Redesigning a minibinder against a DUF4399 domain protein

The surface this binder covers is made largely of loops, with exposed hydrophobic side chains, prolines and glycines in the middle and acidic residues around the edge. It belongs to a DUF4399 domain-containing protein from Nitriliruptor sp., and an 86-residue helical minibinder lies across it. All structures and changes in binding described here are predictions, not measurements.

Target sequence: MADMDHTDAEDYSIEDQPDDAAARFVSPSDGETVTSPFTVELAADGVELAPVGAPVAGEAHLHVMADIGCYETGELIPGPSDEDEAEGRFHLGDGSDSREIDLEPGTYELCVQLADGIHTAYGDTETITVTVE

Starting binder: QALSRRERRRLRRLARRLREQLDYYEEVFAKRIPGEEFEEELRLYIRFVRRLVRRFPGDGEIARELREIYEEAAELLAEYLRRKHQ

Folding the sequences together gives this model.
């Protein structure tokens, strides 16, 4: 006798997003000392980078968060607003993989994260520590 | 025009996420008049929602919600432009 277990767990399905999607830092290196402004160079694995506006399957853009950590998968990352950078959010909404970040001197944890075209967070993240002089 | 059960669930999730993002745009605008980056993104958002409205017409709950999202986003852009130019 066949036991039919139909467990359809699609409430938070990111079926348009690959399971192996990830964001990582190319530079700076973890523990590096930089001067502001400094350039982050980033990479996206498992997705194509694209501008914001449309949640197209397999397309994403990048966010960097300073001292606030990354968002949970499925959360909306706030932006754009004039207060984003003062609140520790830096985004690459044009689909680029590098940008300048301007921070006051101090030690920061930077977290890089993918989001879809309407800023829904997903994928594996990476956190590095930098010291800004 | 008839959506499968899976397509309906996907579209409903998309509409929910679109509504959440619109609520955020409205929150930003309520605090202060944002800059050009906000306008550029809002215009792309509106274009996307308009495509969905045209692709999924009708009078079902999802279609009505997409039209409401579109209309509210368009009104937000119009108000932004009026206040930006004052």
């Amino acid at each position: 006798m066949a036991d039919m277990d139909h467990t359809d767990a699609e409430d938070y399905s990111i079926e348009d997003q690959p399971d192996d999607a990830a964001a990582r830092f190319v530079s700076p290196s973890d523990g590096e000392t930089v001067t502001s402004p400094f350039t982050v160079e980033l990479a996206a694995d498992g997705v194509e980078l694209a501008p914001v506006g449309a949640p197209v399957a397999g397309e994403a853009h990048l966010h960097v968060m300073a001292d606030i950590g990354c968002y949970e998968t499925g959360e909306l990352i706030p932006g754009p607003s004039d207060e984003d950078e003062a609140e520790g959010r830096f985004h690459l909404g044009d689909g680029s993989d590098s940008r300048e970040i301007d921070l006051e001197p101090g030690t920061y944890e930077l977290c890089v994260q993918l989001a879809d075209g309407i800023h829904t967070a997903y994928g594996d993240t990476e956190t590095i520590t930098v010291t800004v002089e | 025009q008839a959506l499968s059960r899976r397509e309906r669930r996907r579209l409903r999730r998309l509409a929910r996420r679109l509504r959440e993002q619109l609520d955020y745009y409205e929150e930003v605008f309520a605090k202060r008049i944002p800059g050009e980056e906000f306008e550029e993104e809002l215009r792309l958002y509106i274009r996307f929602v308009r495509r969905l409205v045209r692709r999924f017409p009708g009078d079902g709950e999802i279609a009505r919600e997409l039209r409401e999202i579109y209309e509210e986003a368009a009104e937000l852009l119009a108000e932004y432009l009026r206040r930006k130019h004052q």

At the outset, the binder's first helix runs from the target's Glu15 and Asp16 past Ile118 to the loop around Gly79. A connecting loop reaches the target's Asp82 and Glu83, and the second helix returns over Pro80, His119 and Pro55. Each round alters the current lead, initially this design, and is judged against it.

The first round combines E37W and F38K, and predicted affinity falls sharply. The binder's Glu37 packs on the target's Pro80 and hydrogen bonds to His91, while its Phe38 only grazes Pro80. The variant has no reliable docked structure, so its contacts are unknown. Losing the histidine bond is a plausible cause, though putting a charge in place of Phe38 could also hurt.

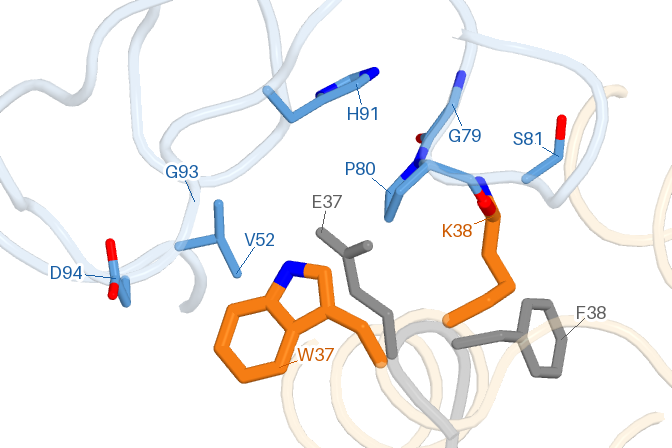
E37W and F38K near the target's Pro80 and His91, with old side chains gray, new ones orange and target residues blue. Only one of the repeated predictions is pictured each time, with dashes for its possible hydrogen bonds; the text counts only contacts that most of the models share.

Next come R17N and L44I, with an unfavorable predicted effect on binding. In the lead, Arg17 rests on the target's Thr120, and Leu44 lightly brushes the target's Val52 and Gly53. The variant cannot be placed with confidence. Asparagine has less reach than arginine, and both new residues are less suited to a helix, so either could be responsible.

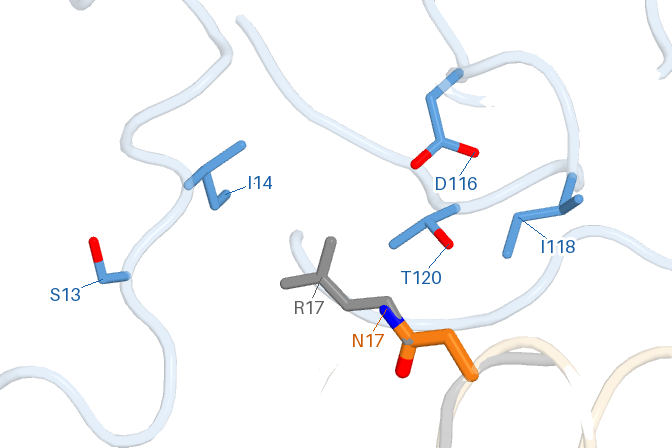
R17N in an overlay of the two designs, beside the target's Asp116, Ile118 and Thr120.

R10Y with Y24R is predicted to bind much more weakly than the current lead. The binder's Arg10 forms a salt bridge with the target's Asp16, and its Tyr24 lies on Pro78 and Gly79, hydrogen bonding to the glycine backbone. The pair removes both a matched charge and a ring lying against a loop, and no convincing arrangement replaces them.

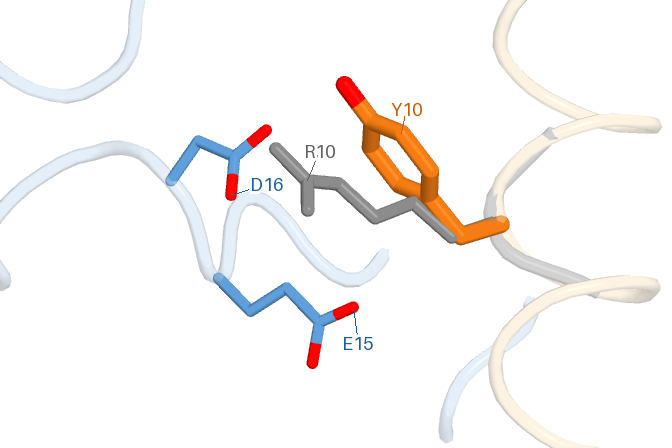
R10Y in an overlay of the two designs, with the target's Glu15 and Asp16.

Q21Y together with F48H likely disfavors complex formation. The binder's Gln21 hydrogen bonds to the backbone of the target's Gly79 and leans on Ile118, while its Phe48 covers Ala54 and Pro55. The variant's placement is uncertain, but I suspect tyrosine fits the backbone contact poorly, or histidine is too polar for that small hydrophobic patch.

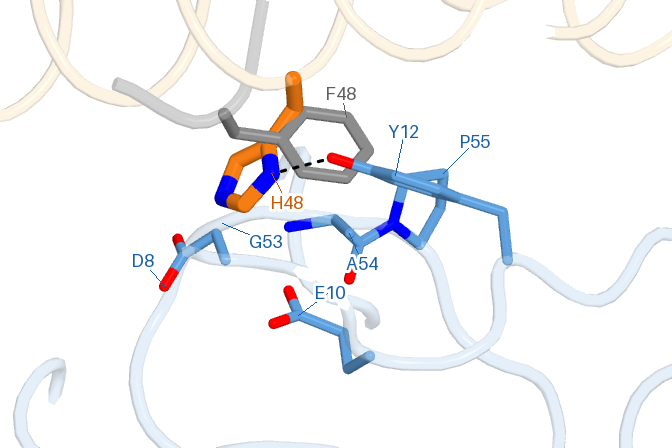
F48H near the target's Tyr12, Ala54 and Pro55.

For the R17M and E37M variant, computed affinity drops steeply, and no dependable complex emerges. Methionine could in principle mimic the packing of the binder's Arg17 on the target's Thr120, but it is a poor substitute for Glu37 as a partner to the target's His91. Suspicion again falls on position 37, without proof.

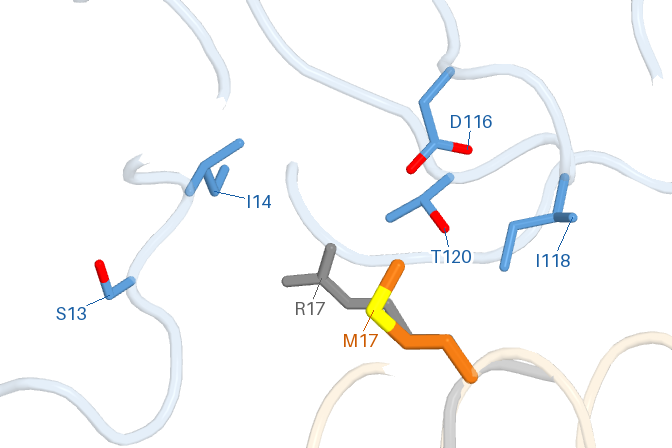
R17M in an overlay of the two designs, near the target's Ile14, Ile118 and Thr120.

The pairing of R13M and R17I is strongly unfavorable in the prediction. It gives up the salt bridge from the binder's Arg13 to the target's Glu15 and alters the side chain resting on the target's Thr120. With no trustworthy structure to inspect, I can only suggest that losing two positive charges against an acidic target, or putting a beta-branched residue in the helix, is costly.

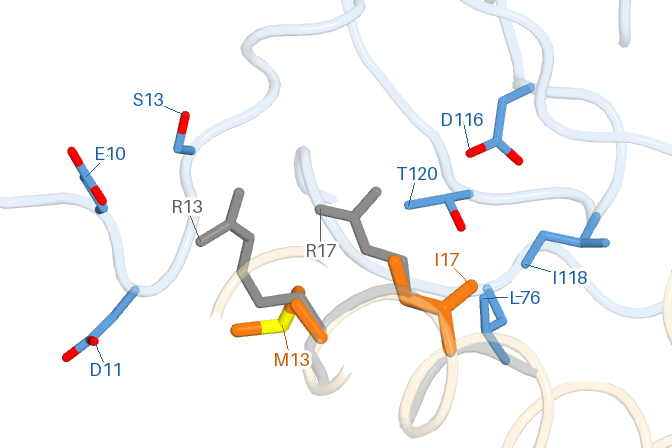
R13M and R17I in an overlay of the two designs, with the target's Ser13, Asp116 and Thr120.

Against the current lead, L14F with F38L comes out far weaker in the model. The binder's Leu14 packs on the target's Pro55, and its Phe38 has only that glancing contact with Pro80. Both changes stay hydrophobic, yet the docking becomes uncertain. The old contacts do not explain so large a loss, though a ring at position 14 may be too bulky.

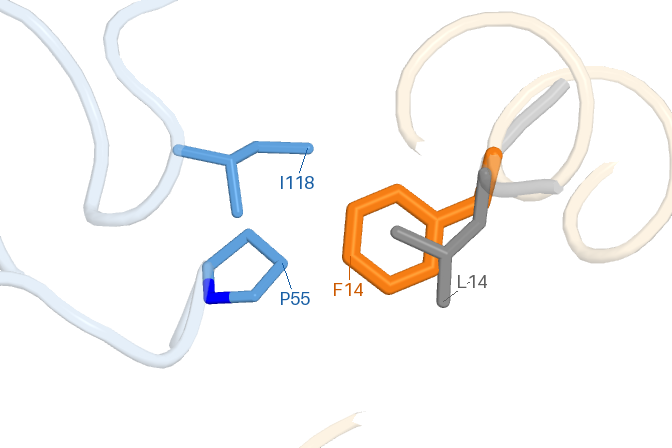
L14F in an overlay of the two designs, beside the target's Pro55 and Ile118.

Y25N and I33V together likely favor complex formation. Position 25 of the binder stays marginal, with tyrosine skimming the target's Gly79 and Pro80 and asparagine only Gly79. Where Ile33 hardly reached the target's Asp82, Val33 packs on it and forms a backbone-to-backbone hydrogen bond, and the binder's Arg32 now packs on Glu83. The smaller side chain may let the loops approach more closely, although the two changes cannot be separated. Both pass into the current lead.

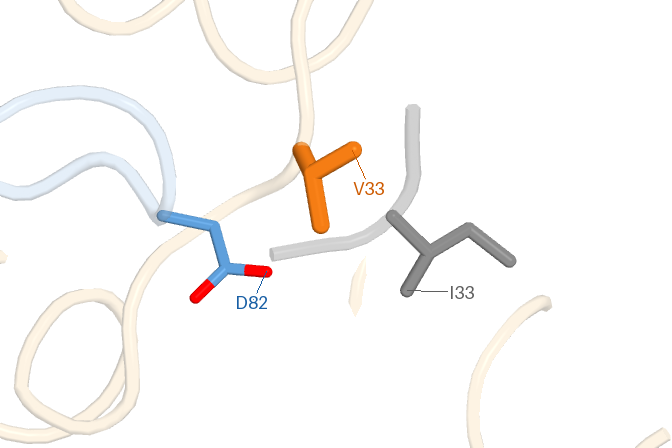
I33V in an overlay of the two designs, next to the target's Asp82.

With R32E and F48W, predicted affinity declines heavily. The lead's Arg32 forms salt bridges with the target's Glu83 and Glu87, albeit close to the like-charged Arg89, and its Phe48 packs on Tyr12, Ala54 and Pro55. The variant finds no well-defined position. Glutamate would face acidic neighbors, and tryptophan may overfill the space that phenylalanine occupies.

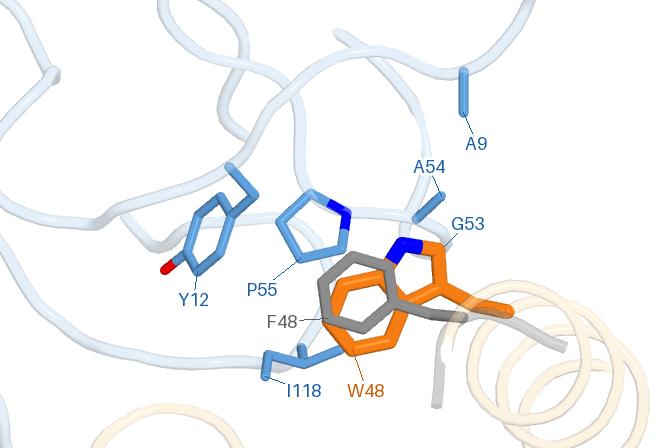
F48W among the target's Tyr12, Ala54, Pro55 and Ile118.

The computed effect of R17P with E41D is very unfavorable. In this lead, Arg17 packs on the target's Ile118 and Thr120 and hydrogen bonds to the threonine, while Glu41 lies on the target's Val52 and Pro80 and hydrogen bonds to His119. The new complex is too uncertain to read. Proline probably disrupts the first helix, and aspartate, a carbon shorter than glutamate, may fall short of the histidine.

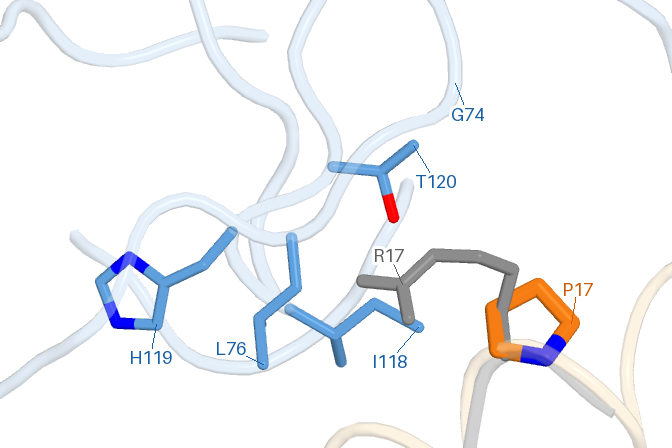
R17P in an overlay of the two designs, near the target's Leu76, Ile118 and Thr120.

Q21R with Y24M is predicted to bind more strongly than the current lead. Here the binder's Gln21 merely packs on the target's Leu76 and Ile118, whereas Arg21 hydrogen bonds to the Gly79 backbone and packs on Ile118 and His119. Its long chain and hydrogen-bond donors seem well suited to a loop with exposed carbonyls. Met24 keeps the contact with the target's Leu76 but does less than tyrosine on Pro78 and Gly79. The binder's Arg32 also loses its Glu83 packing and Glu87 salt bridge, and moves clear of the target's Arg89. Both changes are kept.

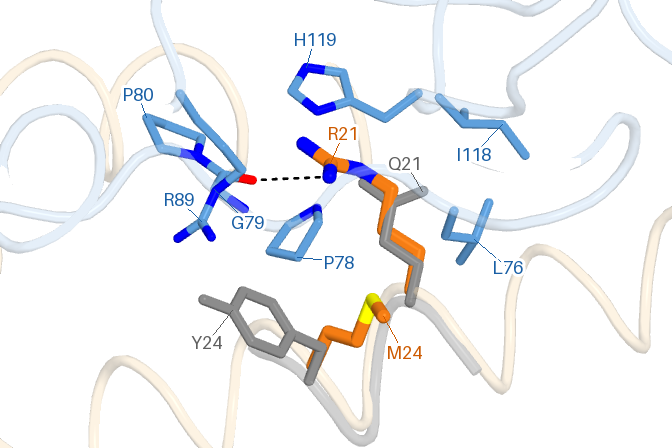
Q21R and Y24M with the target's Leu76, Gly79, Ile118 and His119.

E37Y plus E41S likely disfavors the complex by a wide margin. The binder's Tyr37 packs on the target's Val52, Gly93 and Asp94, abandoning Pro80 and the hydrogen bond to His91. Its Ser41 retains Val52 but loses Pro80 and the bond to His119. Extra packing, by the binder's Arg32 on Glu83 and its Tyr45 on Ile118, does not compensate, which suggests that the glutamate-histidine pairings matter more than added surface.

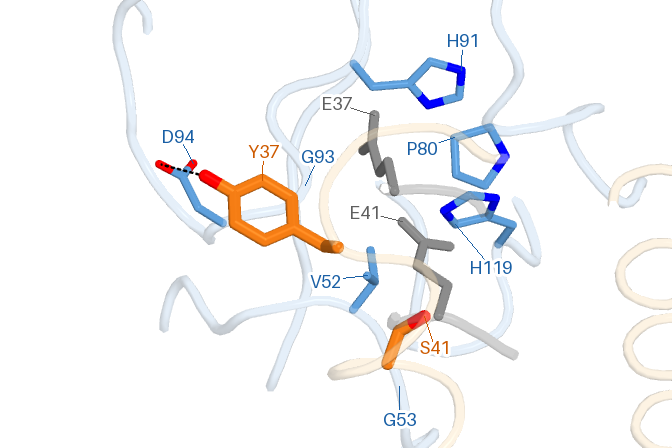
E37Y and E41S near the target's Val52, Pro80, His91 and His119.

For the L11M and F38Y variant, predicted affinity holds about steady. The binder's position 11 trades a faint contact with the target's Ile14 for one with Tyr12, and Tyr38 skims Pro80 as phenylalanine did. A hydrogen bond appears between the binder's Glu41 and the target's His91, with no evident benefit. These look like conservative changes at the periphery, and neither is kept.

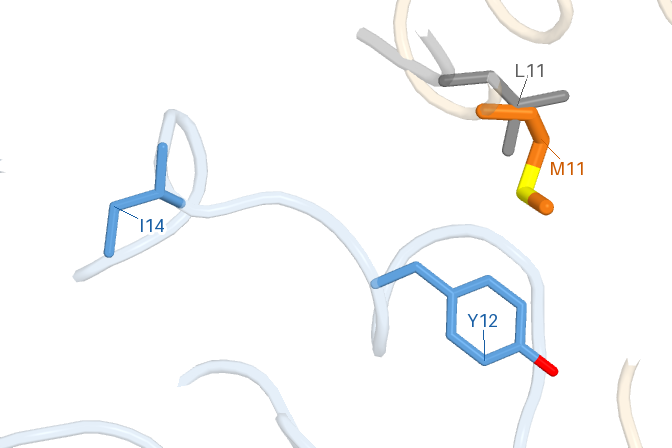
L11M beside the target's Tyr12 and Ile14.

R32G and F56Y have a favorable predicted effect. Gly32 gives up arginine's salt bridge to the target's Glu83 and makes no lasting contact, but the binder's Lys31 takes over that pairing. Tyr56 packs on the target's Ala9, where phenylalanine had no stable partner. The gain could come from this extension of the interface or from glycine easing the binder's loop. The current lead takes both.

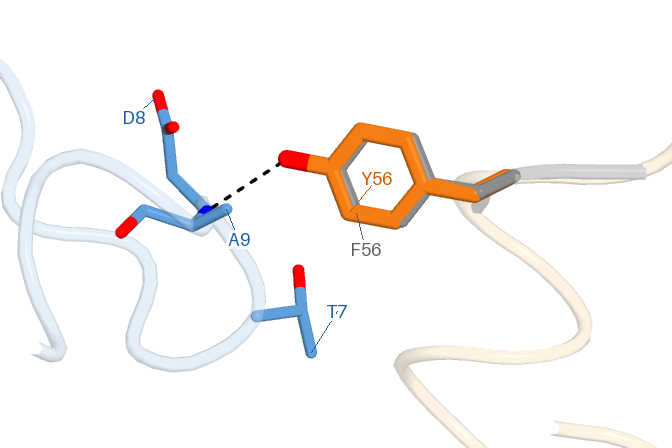
F56Y in an overlay of the two designs, near the target's Thr7, Asp8 and Ala9.

Compared with the current lead, R17L with P34A is stronger in the prediction. The binder's Arg17 had a salt bridge to the target's Asp116 and a hydrogen bond to Thr120, and Leu17 instead packs on Leu76. The binder's Glu20 joins it there, while its Met24 loses a contact with Pro78. Ala34, like the proline, scarcely meets the target's Asp82, but neighboring Val33 regains its backbone bond to that residue and packs on Glu83. Hydrophobic packing and a freer loop may both contribute, and both changes go forward. The earlier methionine and isoleucine at position 17 came with other partners in another lead, so they say little about leucine.

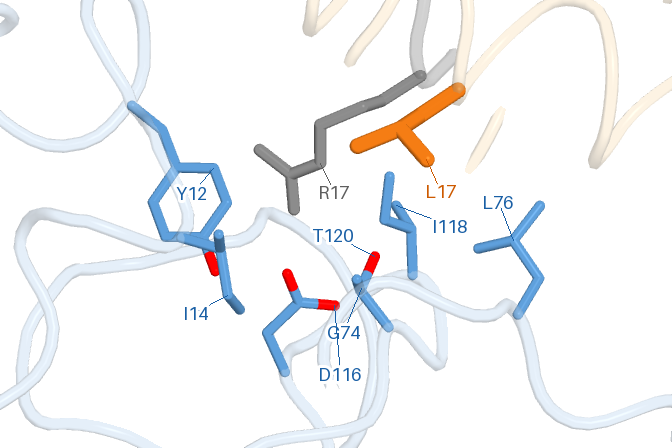
R17L among the target's Leu76, Asp116, Ile118 and Thr120.

R13G with R21K likely disfavors binding severely, and leaves no credible docked model. By now the binder's Arg13 only brushes the target's Ile14, but its Arg21 hydrogen bonds to the backbones of Ile77, Gly79 and Ile118 and packs on His119. Lysine keeps the charge but probably cannot span those carbonyls as a guanidinium group does. Glycine may also destabilize the helix.

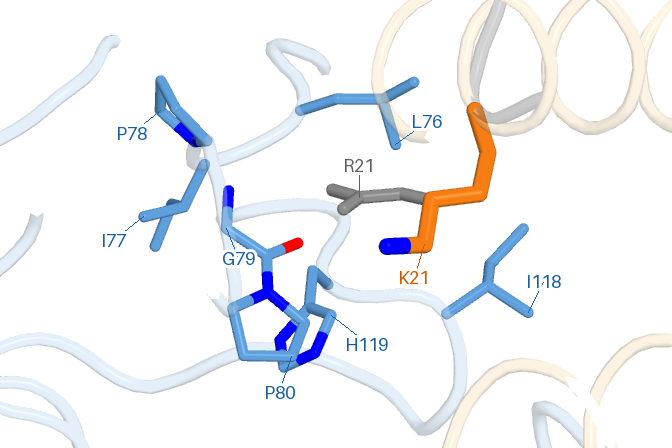
R21K in an overlay of the two designs, with the target's Ile77, Gly79, Ile118 and His119.

For L14R with R55L, computed affinity declines. The binder's Leu14 lightly touches the target's Tyr12, Pro55 and Ile118, whereas Arg14 packs on Glu10 and Tyr12 and hydrogen bonds to the tyrosine backbone. Leu55 still packs on the target's Glu10 but forfeits arginine's salt bridge. The binder's Arg10 gains packing and a salt bridge with the target's Asp11, yet its Leu18 leaves Ile118 and its Glu37 loses the bond to His91. Gains at the rim seem to come at the expense of the center, and the lead stands.

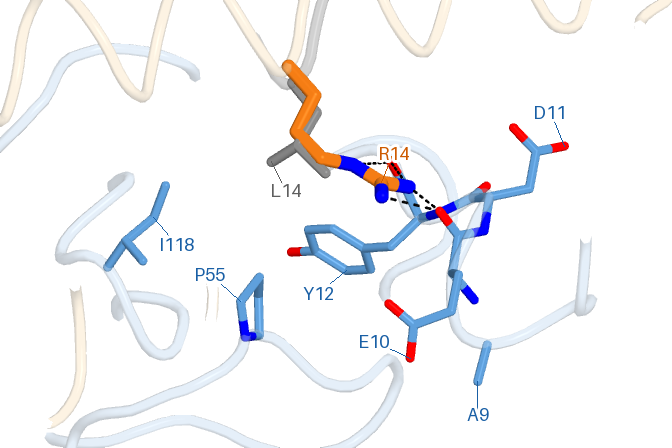
L14R with the target's Glu10, Tyr12, Pro55 and Ile118.

The best design overall carries R17L, Q21R, Y24M, Y25N, R32G, I33V, P34A and F56Y. It is predicted to bind far better than the start, with a confidently modelled interface.

Final binder: QALSRRERRRLRRLARLLRERLDMNEEVFAKGVAGEEFEEELRLYIRFVRRLVRRYPGDGEIARELREIYEEAAELLAEYLRRKHQ

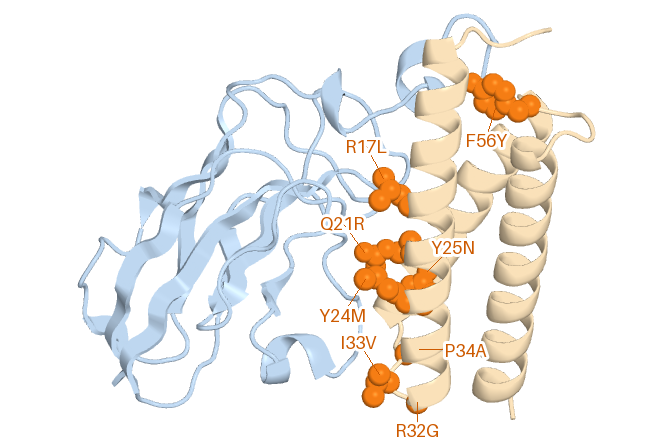
The final complex, with the target pale blue, the binder pale orange and side chains that differ from the start as orange spheres.

Because changes always came in pairs, the preferences at single positions are inferences. At the center, the predictions favor an arginine at binder position 21 to meet the backbone of the target's Ile77, Gly79 and Ile118, and glutamates at 37 and 41 to lie on Pro80 and hydrogen bond to His91 and His119. Around these they favor moderately sized hydrophobic side chains on the binder: Leu17 and Met24 on the target's Leu76, Leu18 on Ile118, Leu44 on Val52 and Gly53, and Phe48 on Ala54 and Pro55.

At the edges, the favored binder has a compact valine at 33 with its backbone paired to the target's Asp82, arginines at 10 and 55 facing Asp16 and Glu10, and a tyrosine at 56 hydrogen bonding to the Glu10 backbone. The predictions argue against replacing either central glutamate, exchanging Arg21 for lysine, or putting larger or more polar residues at 14 and 48. They also discourage an acid at 32 and proline or glycine within the first helix.